A binder to this site on holo-[acyl-carrier-protein] synthase from Actinomycetes has to deal with mixed chemistry: aromatic and aliphatic side chains on helices, both acidic and basic groups, and a glycine-rich loop. Covering such a surface means displacing water without leaving charges unpaired.

Target sequence: MPPTAPGPELLVRPGVDVLCLGELDRLTTRPWFLRYAYSDRELGLAGALGPARRREFLAARFAAKEAVAKALGRGFGRGLAPRHIEIDRRDDGRPEVRLIGPATAHAARVGAITVSISHKNGVAVAVALAHLRPE

Starting antibody Fv: VH: EVTLKESGPALVKPTQTLTLTCTFSGFSLSASRYTVGWIRQPPGKALEWLANIEYDDEKSYNPSLKNRLTISKDTSKNQVVLTMTNMDPVDTATYYCARLYGFSEFVWGQGTMVTVSS VL: DIQMTQSPSSLSASVGDRVTITCLASEDVDNLLAWYQQKPGKAPKLLIYAADELESGVPSRFSGSGSGTDYTLTISSLQPEDFATYYCQQYYDRRWTFGGGTKVEIK

Co-folded model of the target and the binder:
Amino acid sequence: MPPTAPGPELLVRPGVDVLCLGELDRLTTRPWFLRYAYSDRELGLAGALGPARRREFLAARFAAKEAVAKALGRGFGRGLAPRHIEIDRRDDGRPEVRLIGPATAHAARVGAITVSISHKNGVAVAVALAHLRPE
Amino acid sequence: EVTLKESGPALVKPTQTLTLTCTFSGFSLSASRYTVGWIRQPPGKALEWLANIEYDDEKSYNPSLKNRLTISKDTSKNQVVLTMTNMDPVDTATYYCARLYGFSEFVWGQGTMVTVSS
Amino acid sequence: DIQMTQSPSSLSASVGDRVTITCLASEDVDNLLAWYQQKPGKAPKLLIYAADELESGVPSRFSGSGSGTDYTLTISSLQPEDFATYYCQQYYDRRWTFGGGTKVEIK
Repeated sequence: MPPTAPGPELLVRPGVDVLCLGELDRLTTRPWFLRYAYSDRELGLAGALGPARRREFLAARFAAKEAVAKALGRGFGRGLAPRHIEIDRRDDGRPEVRLIGPATAHAARVGAITVSISHKNGVAVAVALAHLRPE
Repeated sequence: EVTLKESGPALVKPTQTLTLTCTFSGFSLSASRYTVGWIRQPPGKALEWLANIEYDDEKSYNPSLKNRLTISKDTSKNQVVLTMTNMDPVDTATYYCARLYGFSEFVWGQGTMVTVSS
Repeated sequence: DIQMTQSPSSLSASVGDRVTITCLASEDVDNLLAWYQQKPGKAPKLLIYAADELESGVPSRFSGSGSGTDYTLTISSLQPEDFATYYCQQYYDRRWTFGGGTKVEIK
């Protein structure tokens, strides 16, 4: 974090997405969808998991990518794909959002993006908060 | 089984506003991850996309039709509505609604013919 | 907007011929490209989605290929019911765009 104090007000925009884990089952068997929706790093992490964990991993990340896109006020298309919103894991296990590739065009207006993911009873929920820099 | 049915007037006079409704059966507009679009086809001509509305109410419009188009949805009635202002005889076409669910499930309505004539 | 250039605009072919139709996108569409068949007076019928995925119930003589900006629909052995107009469509962008169509006529 820069040493300067944050401004008195930051624009905070939320995004929420809800996904039944089975919604992506057919799509995640397809190589074209995996390459469209996930970064190489995310696919590498998924590849280390057993089938049930991989299913949860892929669905949770997809919900998180949707939530982040909503928080940024941007849908997919026109050069932005879900793979450009990378969901990694911090050392403490919390999810970490990285904007990569064409998504970096939004980075100048974004101070921070945080995401929280939970799943229970076959449903994943992702909440994102985008802290946008003042004009 | 998911079906879409377009409804609206078959005949519209020039300058009038066209309102078309797409009614869904077997699918709820309260669901996630869908896009509903309107497409038209003048007789003997190519398909032309008009507008989309997504599950989270994000809207997109064909820029060549400027501010003539408005798309909305009413999840309680399970309907998507397209309004097109200032109709002209060149707008005579079959109008279709279509739904994309996920990235692979396209379903089209049968289309409704709209004639714009005095 | 992403422009879709479809070629040829028409072709004449005989039953049994191999038919190839191409679609060029003005920018990368990440394989989110569909092919439709349309007969007069009917709604378009989906043949191929995601560039190369065959829709359920569509005969295996239809196939799609390509990536990036260049996509192809192939009919391996043309049948009498295949004389129709074919369209490509990108759905990578929310502002969907269609190719101009290819009319396949009997020779």

Every structure and change in binding described here was predicted by computation, not measured. HC and LC mark the binder's heavy and light chains, residues with no chain label belong to the target, and numbering is sequential along each chain. Each mutant was compared with the baseline, the best design up to that point.

The HC Arg33→Trp/HC Asp56→Tyr mutant was predicted to bind far less strongly than the starting design. In CDR-H1, HC Arg33 had formed salt bridges with Asp17, Glu23 and Glu66, hydrogen-bonded to the Val18 backbone and rested against Leu19. HC Asp56, in CDR-H2, had only grazed Lys70. Neither new ring could be placed reliably. Removing a cation from an acidic cluster was a plausible cause, although the pairing left each mutation's share unknown. Both were dropped.

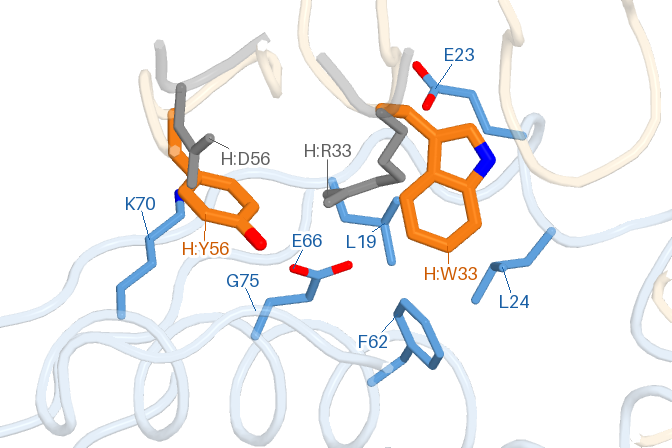
HC Arg33→Trp/HC Asp56→Tyr, with old side chains in gray, new ones in orange, and target residues including Leu19, Glu23, Glu66 and Lys70 in blue. Here and below, any dashes link polar atoms that lie close in one sampled model; the text counts only contacts that most of the models share.

Set against the baseline, LC Tyr92→Phe came out about the same in predicted binding. This CDR-L3 tyrosine had lain against Tyr36, Gly77 and Gly79, and phenylalanine retained Tyr36 and Gly79. The hydroxyl apparently added little, and the starting design stayed the baseline.

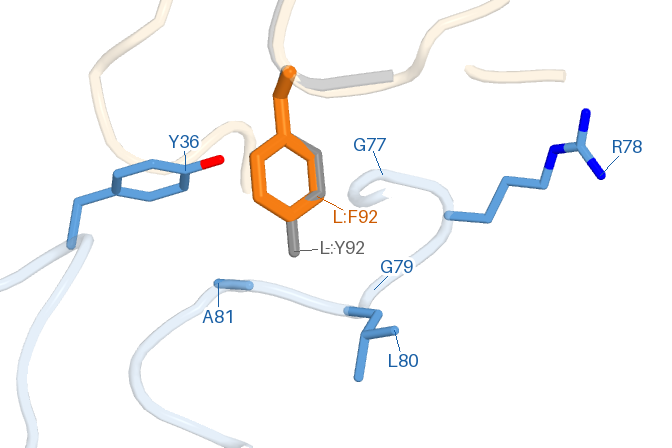
LC Tyr92→Phe beside Tyr36 and the target loop from Gly77 to Ala81.

The binder was changed by HC Gly102→Met, and modelled binding improved. The glycine, in CDR-H3, had made no persistent contact, whereas methionine reached Glu23, Leu24 and Leu27. Its flexible, nonpolar side chain probably covered helical surface that glycine had left open. Elsewhere, HC Ser104 settled against Trp32, while LC Glu53 lost its packing with Arg30 and its hydrogen bond to Trp32. This mutant became the baseline.

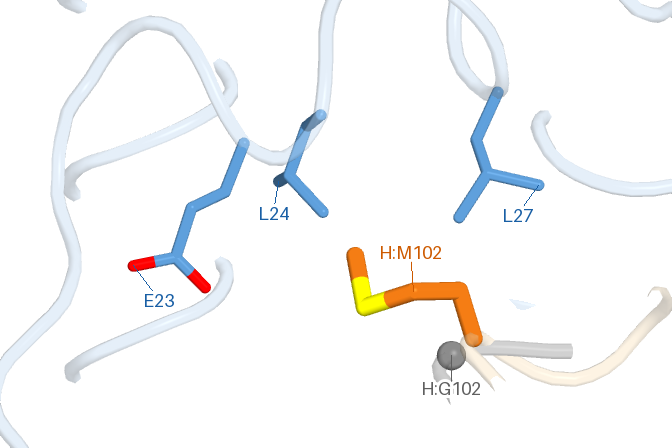
HC Gly102→Met with target residues Glu23, Leu24 and Leu27.

As for HC Asp56→Glu, the prediction was that it bound the target better. Aspartate had no lasting contact in the baseline, but glutamate formed a salt bridge with Lys70. Since the charge was unchanged, the likely explanation was the reach of an extra methylene. The mutation was carried forward alongside HC Met102.

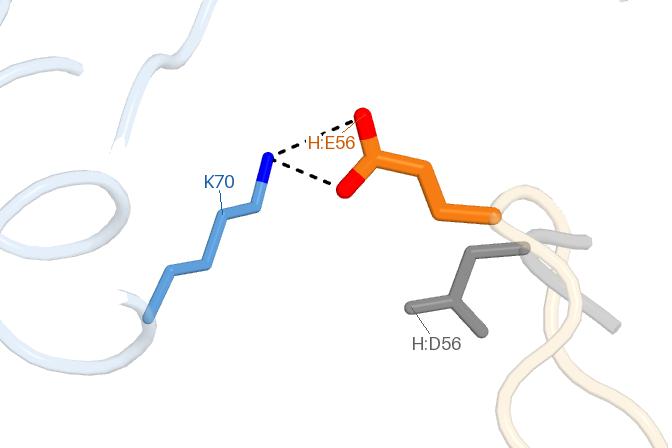
HC Asp56→Glu and the target's Lys70.

The LC Tyr49→Phe mutant was expected to bind about as strongly as the baseline. Either ring at this framework position leaned on Trp32, suggesting that the contact did not need the hydroxyl. Tyrosine was retained.

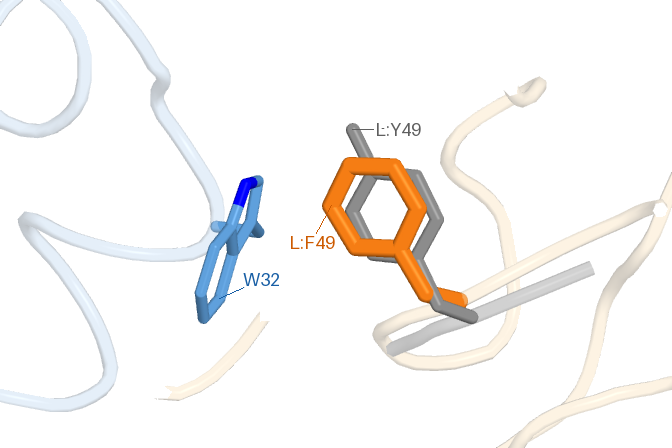
LC Tyr49→Phe next to the target's Trp32.

Compared with the baseline, HC Tyr101→Trp/LC Tyr92→Asp was computed to bind more tightly. Neither aromatic at HC 101, in CDR-H3, engaged the target consistently. In this baseline, LC Tyr92 had lain along Gly77, Arg78 and Gly79 and hydrogen-bonded to the backbone of Gly79 and Leu80. Aspartate kept the Gly77 contact and hydrogen-bonded to the Arg78 backbone instead. Arg78 also gained packing from LC Ile2 and a salt bridge with LC Glu27. A smaller, acidic residue may have helped the light chain accommodate that arginine, but neither mutation was tested alone. Both entered the baseline.

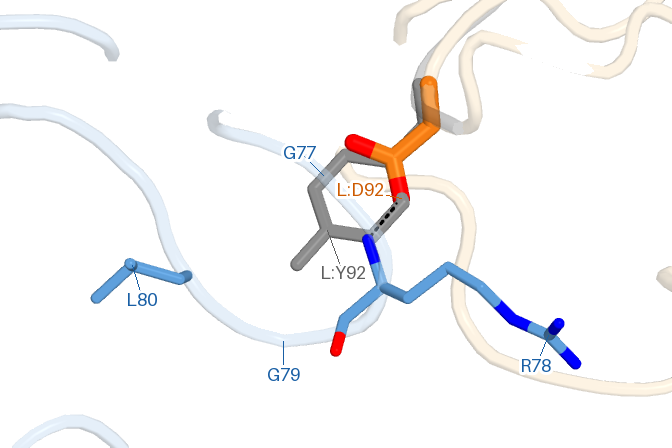
LC Tyr92→Asp with target residues Gly77, Arg78, Gly79 and Leu80.

Introducing HC Phe103→Pro/LC Asp92→Ser led to a large loss of predicted binding. From CDR-H3, HC Phe103 had nestled among Phe33, Tyr36 and Phe62, whereas proline met Trp32 and Phe33. LC Ser92 lost the backbone hydrogen bond and merely skimmed Phe76, Gly77 and Arg78. HC Met102 also parted from Glu23, and LC Asp30 from Tyr36. Poorer aromatic packing and a looser hold on the loop could both have contributed, and the pair was discarded.

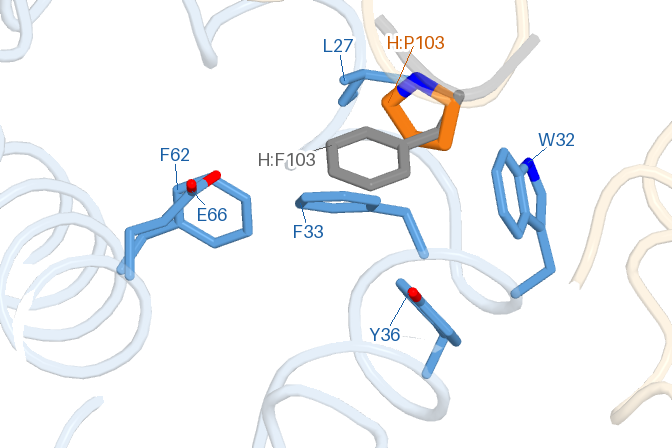
HC Phe103→Pro among target residues including Trp32, Phe33, Tyr36 and Phe62.

With LC Asp30→Lys/LC Tyr49→Phe, the modelled antibody bound far worse. LC Asp30, in CDR-L1, had touched Tyr36 and formed a salt bridge with Arg83. Lysine contacted Tyr36, Gly79 and Ala81 but could not replace that ion pair, and LC Phe49 now only brushed Trp32. Because the phenylalanine mutation alone had been neutral on an earlier baseline, the charge reversal was the likelier cause. Neither was kept.

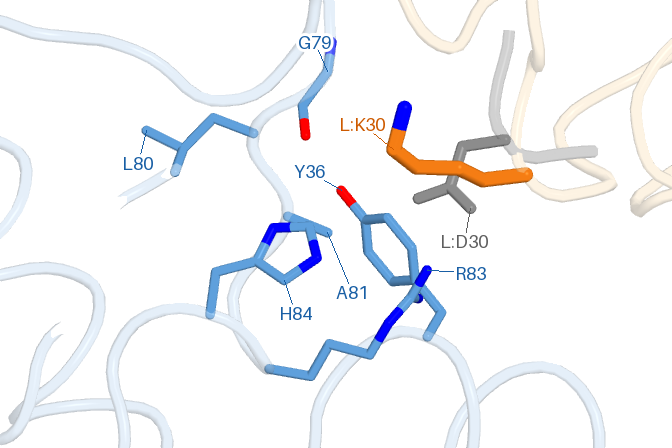
LC Asp30→Lys near target residues including Tyr36, Gly79, Ala81 and Arg83.

The HC Ser104→Glu mutant was predicted to bind about as well as the baseline. This CDR-H3 serine had sat against Trp32, while glutamate contacted Leu27 and formed salt bridges with Arg26 and Arg30. The contacts alone did not explain the lack of gain, though the cost of desolvating the charges may have offset their pairing. Serine stayed.

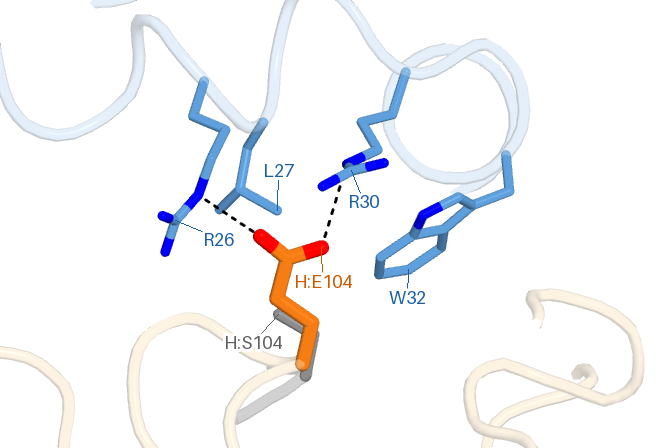
HC Ser104→Glu with target residues Arg26, Leu27, Arg30 and Trp32.

Relative to the baseline, HC Ser104→Val/LC Leu32→Ile had much weaker computed binding. Valine added Leu27 to the serine's Trp32 contact, and isoleucine, in CDR-L1, added Trp32 to the leucine's Tyr36 contact. However, HC Phe103 lost Phe33, and LC Asp30 lost Tyr36. Both new residues branch at the beta carbon, so bulk near the backbone at either site may have disturbed the neighbouring packing. The baseline was unchanged.

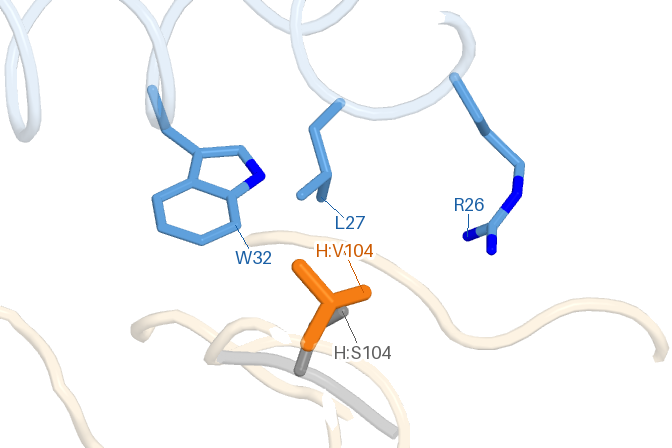
HC Ser104→Val beside target residues Arg26, Leu27 and Trp32.

The mutations LC Asp30→Asn/LC Leu32→Gly were followed by a steep fall in predicted affinity. Neutral asparagine gave up the Arg83 salt bridge and made only glancing contact there and with Tyr36, Gly79, Leu80 and Ala81. Glycine offered nothing in place of the leucine's packing against Tyr36. HC Phe103 lost Tyr36 as well, while gaining Leu27. The damage probably reflected some combination of the missing ion pair and the uncovering of Tyr36, and the mutant was set aside.

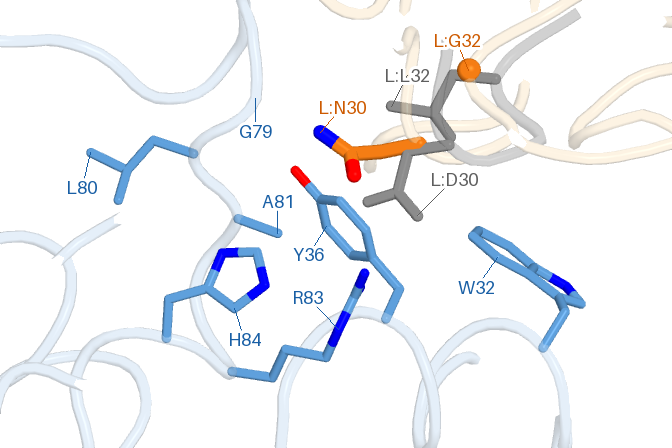
LC Asp30→Asn/LC Leu32→Gly with target residues including Trp32, Tyr36 and Arg83.

For HC Phe103→Tyr, the expected binding was about the same. Tyrosine preserved the Tyr36 and Phe62 contacts but not the one with Phe33, and HC Met102 picked up Leu24. The aromatic cluster seemed to tolerate a hydroxyl without benefiting from it, so phenylalanine remained.

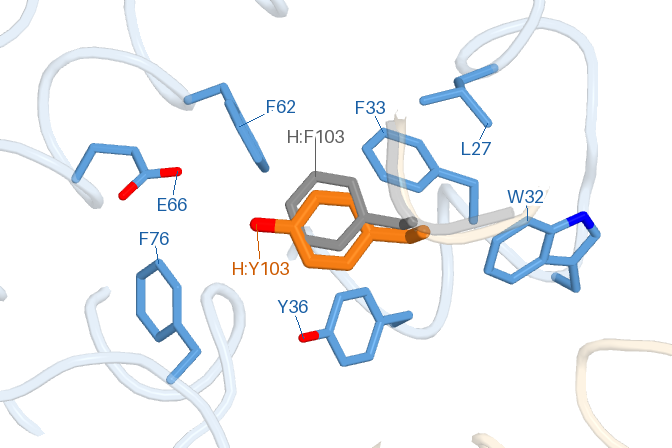
HC Phe103→Tyr amid target residues including Phe33, Tyr36 and Phe62.

The HC Phe103→His mutant was predicted to bind less strongly. Histidine held on to Tyr36 but lost Phe33 and Phe62. The contacts of HC Met102 with Glu23 and LC Asp30 with Tyr36 also disappeared. A smaller, more polar ring presumably suited this hydrophobic patch less well than phenylalanine or tyrosine, and it was not adopted.

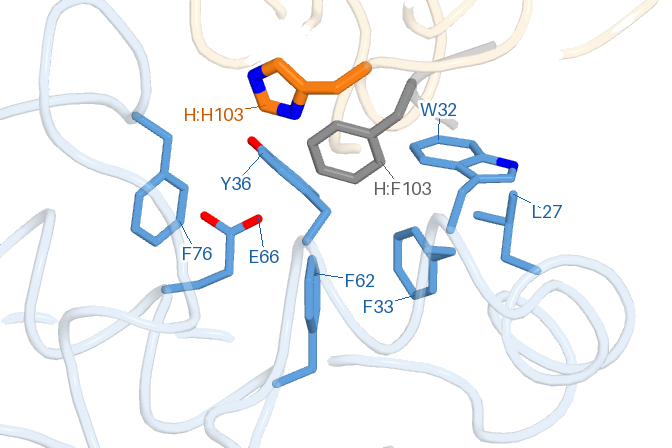
HC Phe103→His with surrounding target residues including Phe33, Tyr36 and Phe62.

Against the baseline, HC Arg33→Gly was the weaker binder in the model. Glycine made no stable contact, forfeiting the salt bridges to Asp17, Glu23 and Glu66, the Val18 hydrogen bond and the Leu19 packing. This single mutation supported the inference that the arginine's fit to the acidic cluster mattered, and arginine was kept.

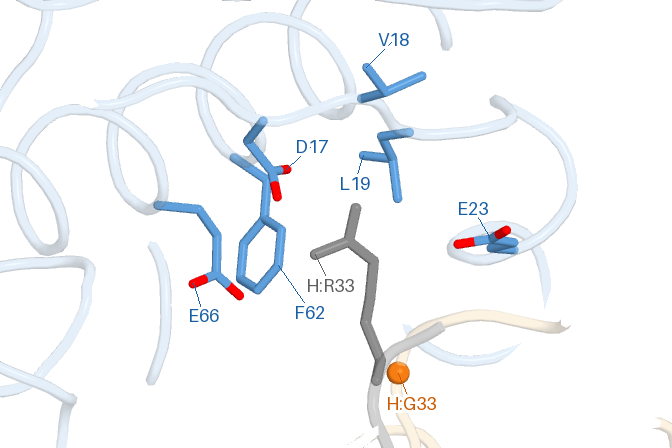
HC Arg33→Gly with target residues including Asp17, Val18, Leu19, Glu23 and Glu66.

The best design overall carried HC Asp56→Glu/HC Tyr101→Trp/HC Gly102→Met/LC Tyr92→Asp. It was predicted to bind far better than the starting antibody, and its interface was modelled with confidence.

Final sequence: VH: EVTLKESGPALVKPTQTLTLTCTFSGFSLSASRYTVGWIRQPPGKALEWLANIEYEDEKSYNPSLKNRLTISKDTSKNQVVLTMTNMDPVDTATYYCARLWMFSEFVWGQGTMVTVSS VL: DIQMTQSPSSLSASVGDRVTITCLASEDVDNLLAWYQQKPGKAPKLLIYAADELESGVPSRFSGSGSGTDYTLTISSLQPEDFATYYCQQYDDRRWTFGGGTKVEIK

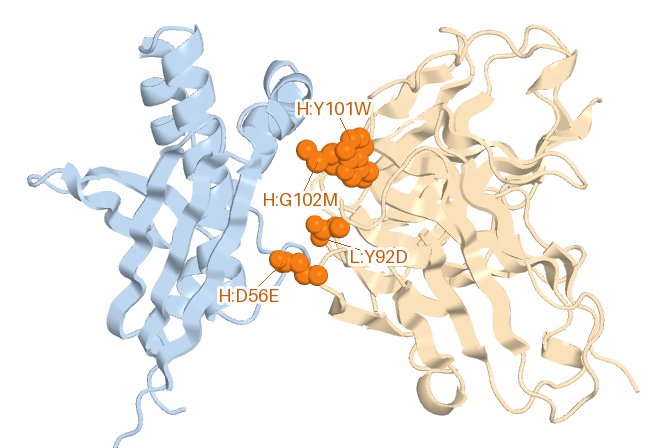
The whole final complex, with the target in pale blue, the binder in pale orange and the side chains that differ from the start as orange spheres.

Taken together, the predictions favored hydrophobic packing surrounded by matched charges. The packing called for phenylalanine or tyrosine at HC 103 against Tyr36 and Phe62, and a flexible nonpolar side chain such as methionine at HC 102 against Glu23 and Leu27. The preferred charges were arginine at HC 33 for the acidic cluster, glutamate at HC 56 to reach Lys70, and probably aspartate at LC 30 for Arg83. Support for leucine at LC 32, aspartate at LC 92 and tryptophan at HC 101 came only from paired mutations. The models argued against removing the HC 33 arginine or shrinking the HC 103 ring and, less directly, against losing the LC 30 charge or combining beta-branched residues at HC 104 and LC 32. Extra contacts did not guarantee better predicted binding, least of all when the existing packing around Tyr36 was disturbed.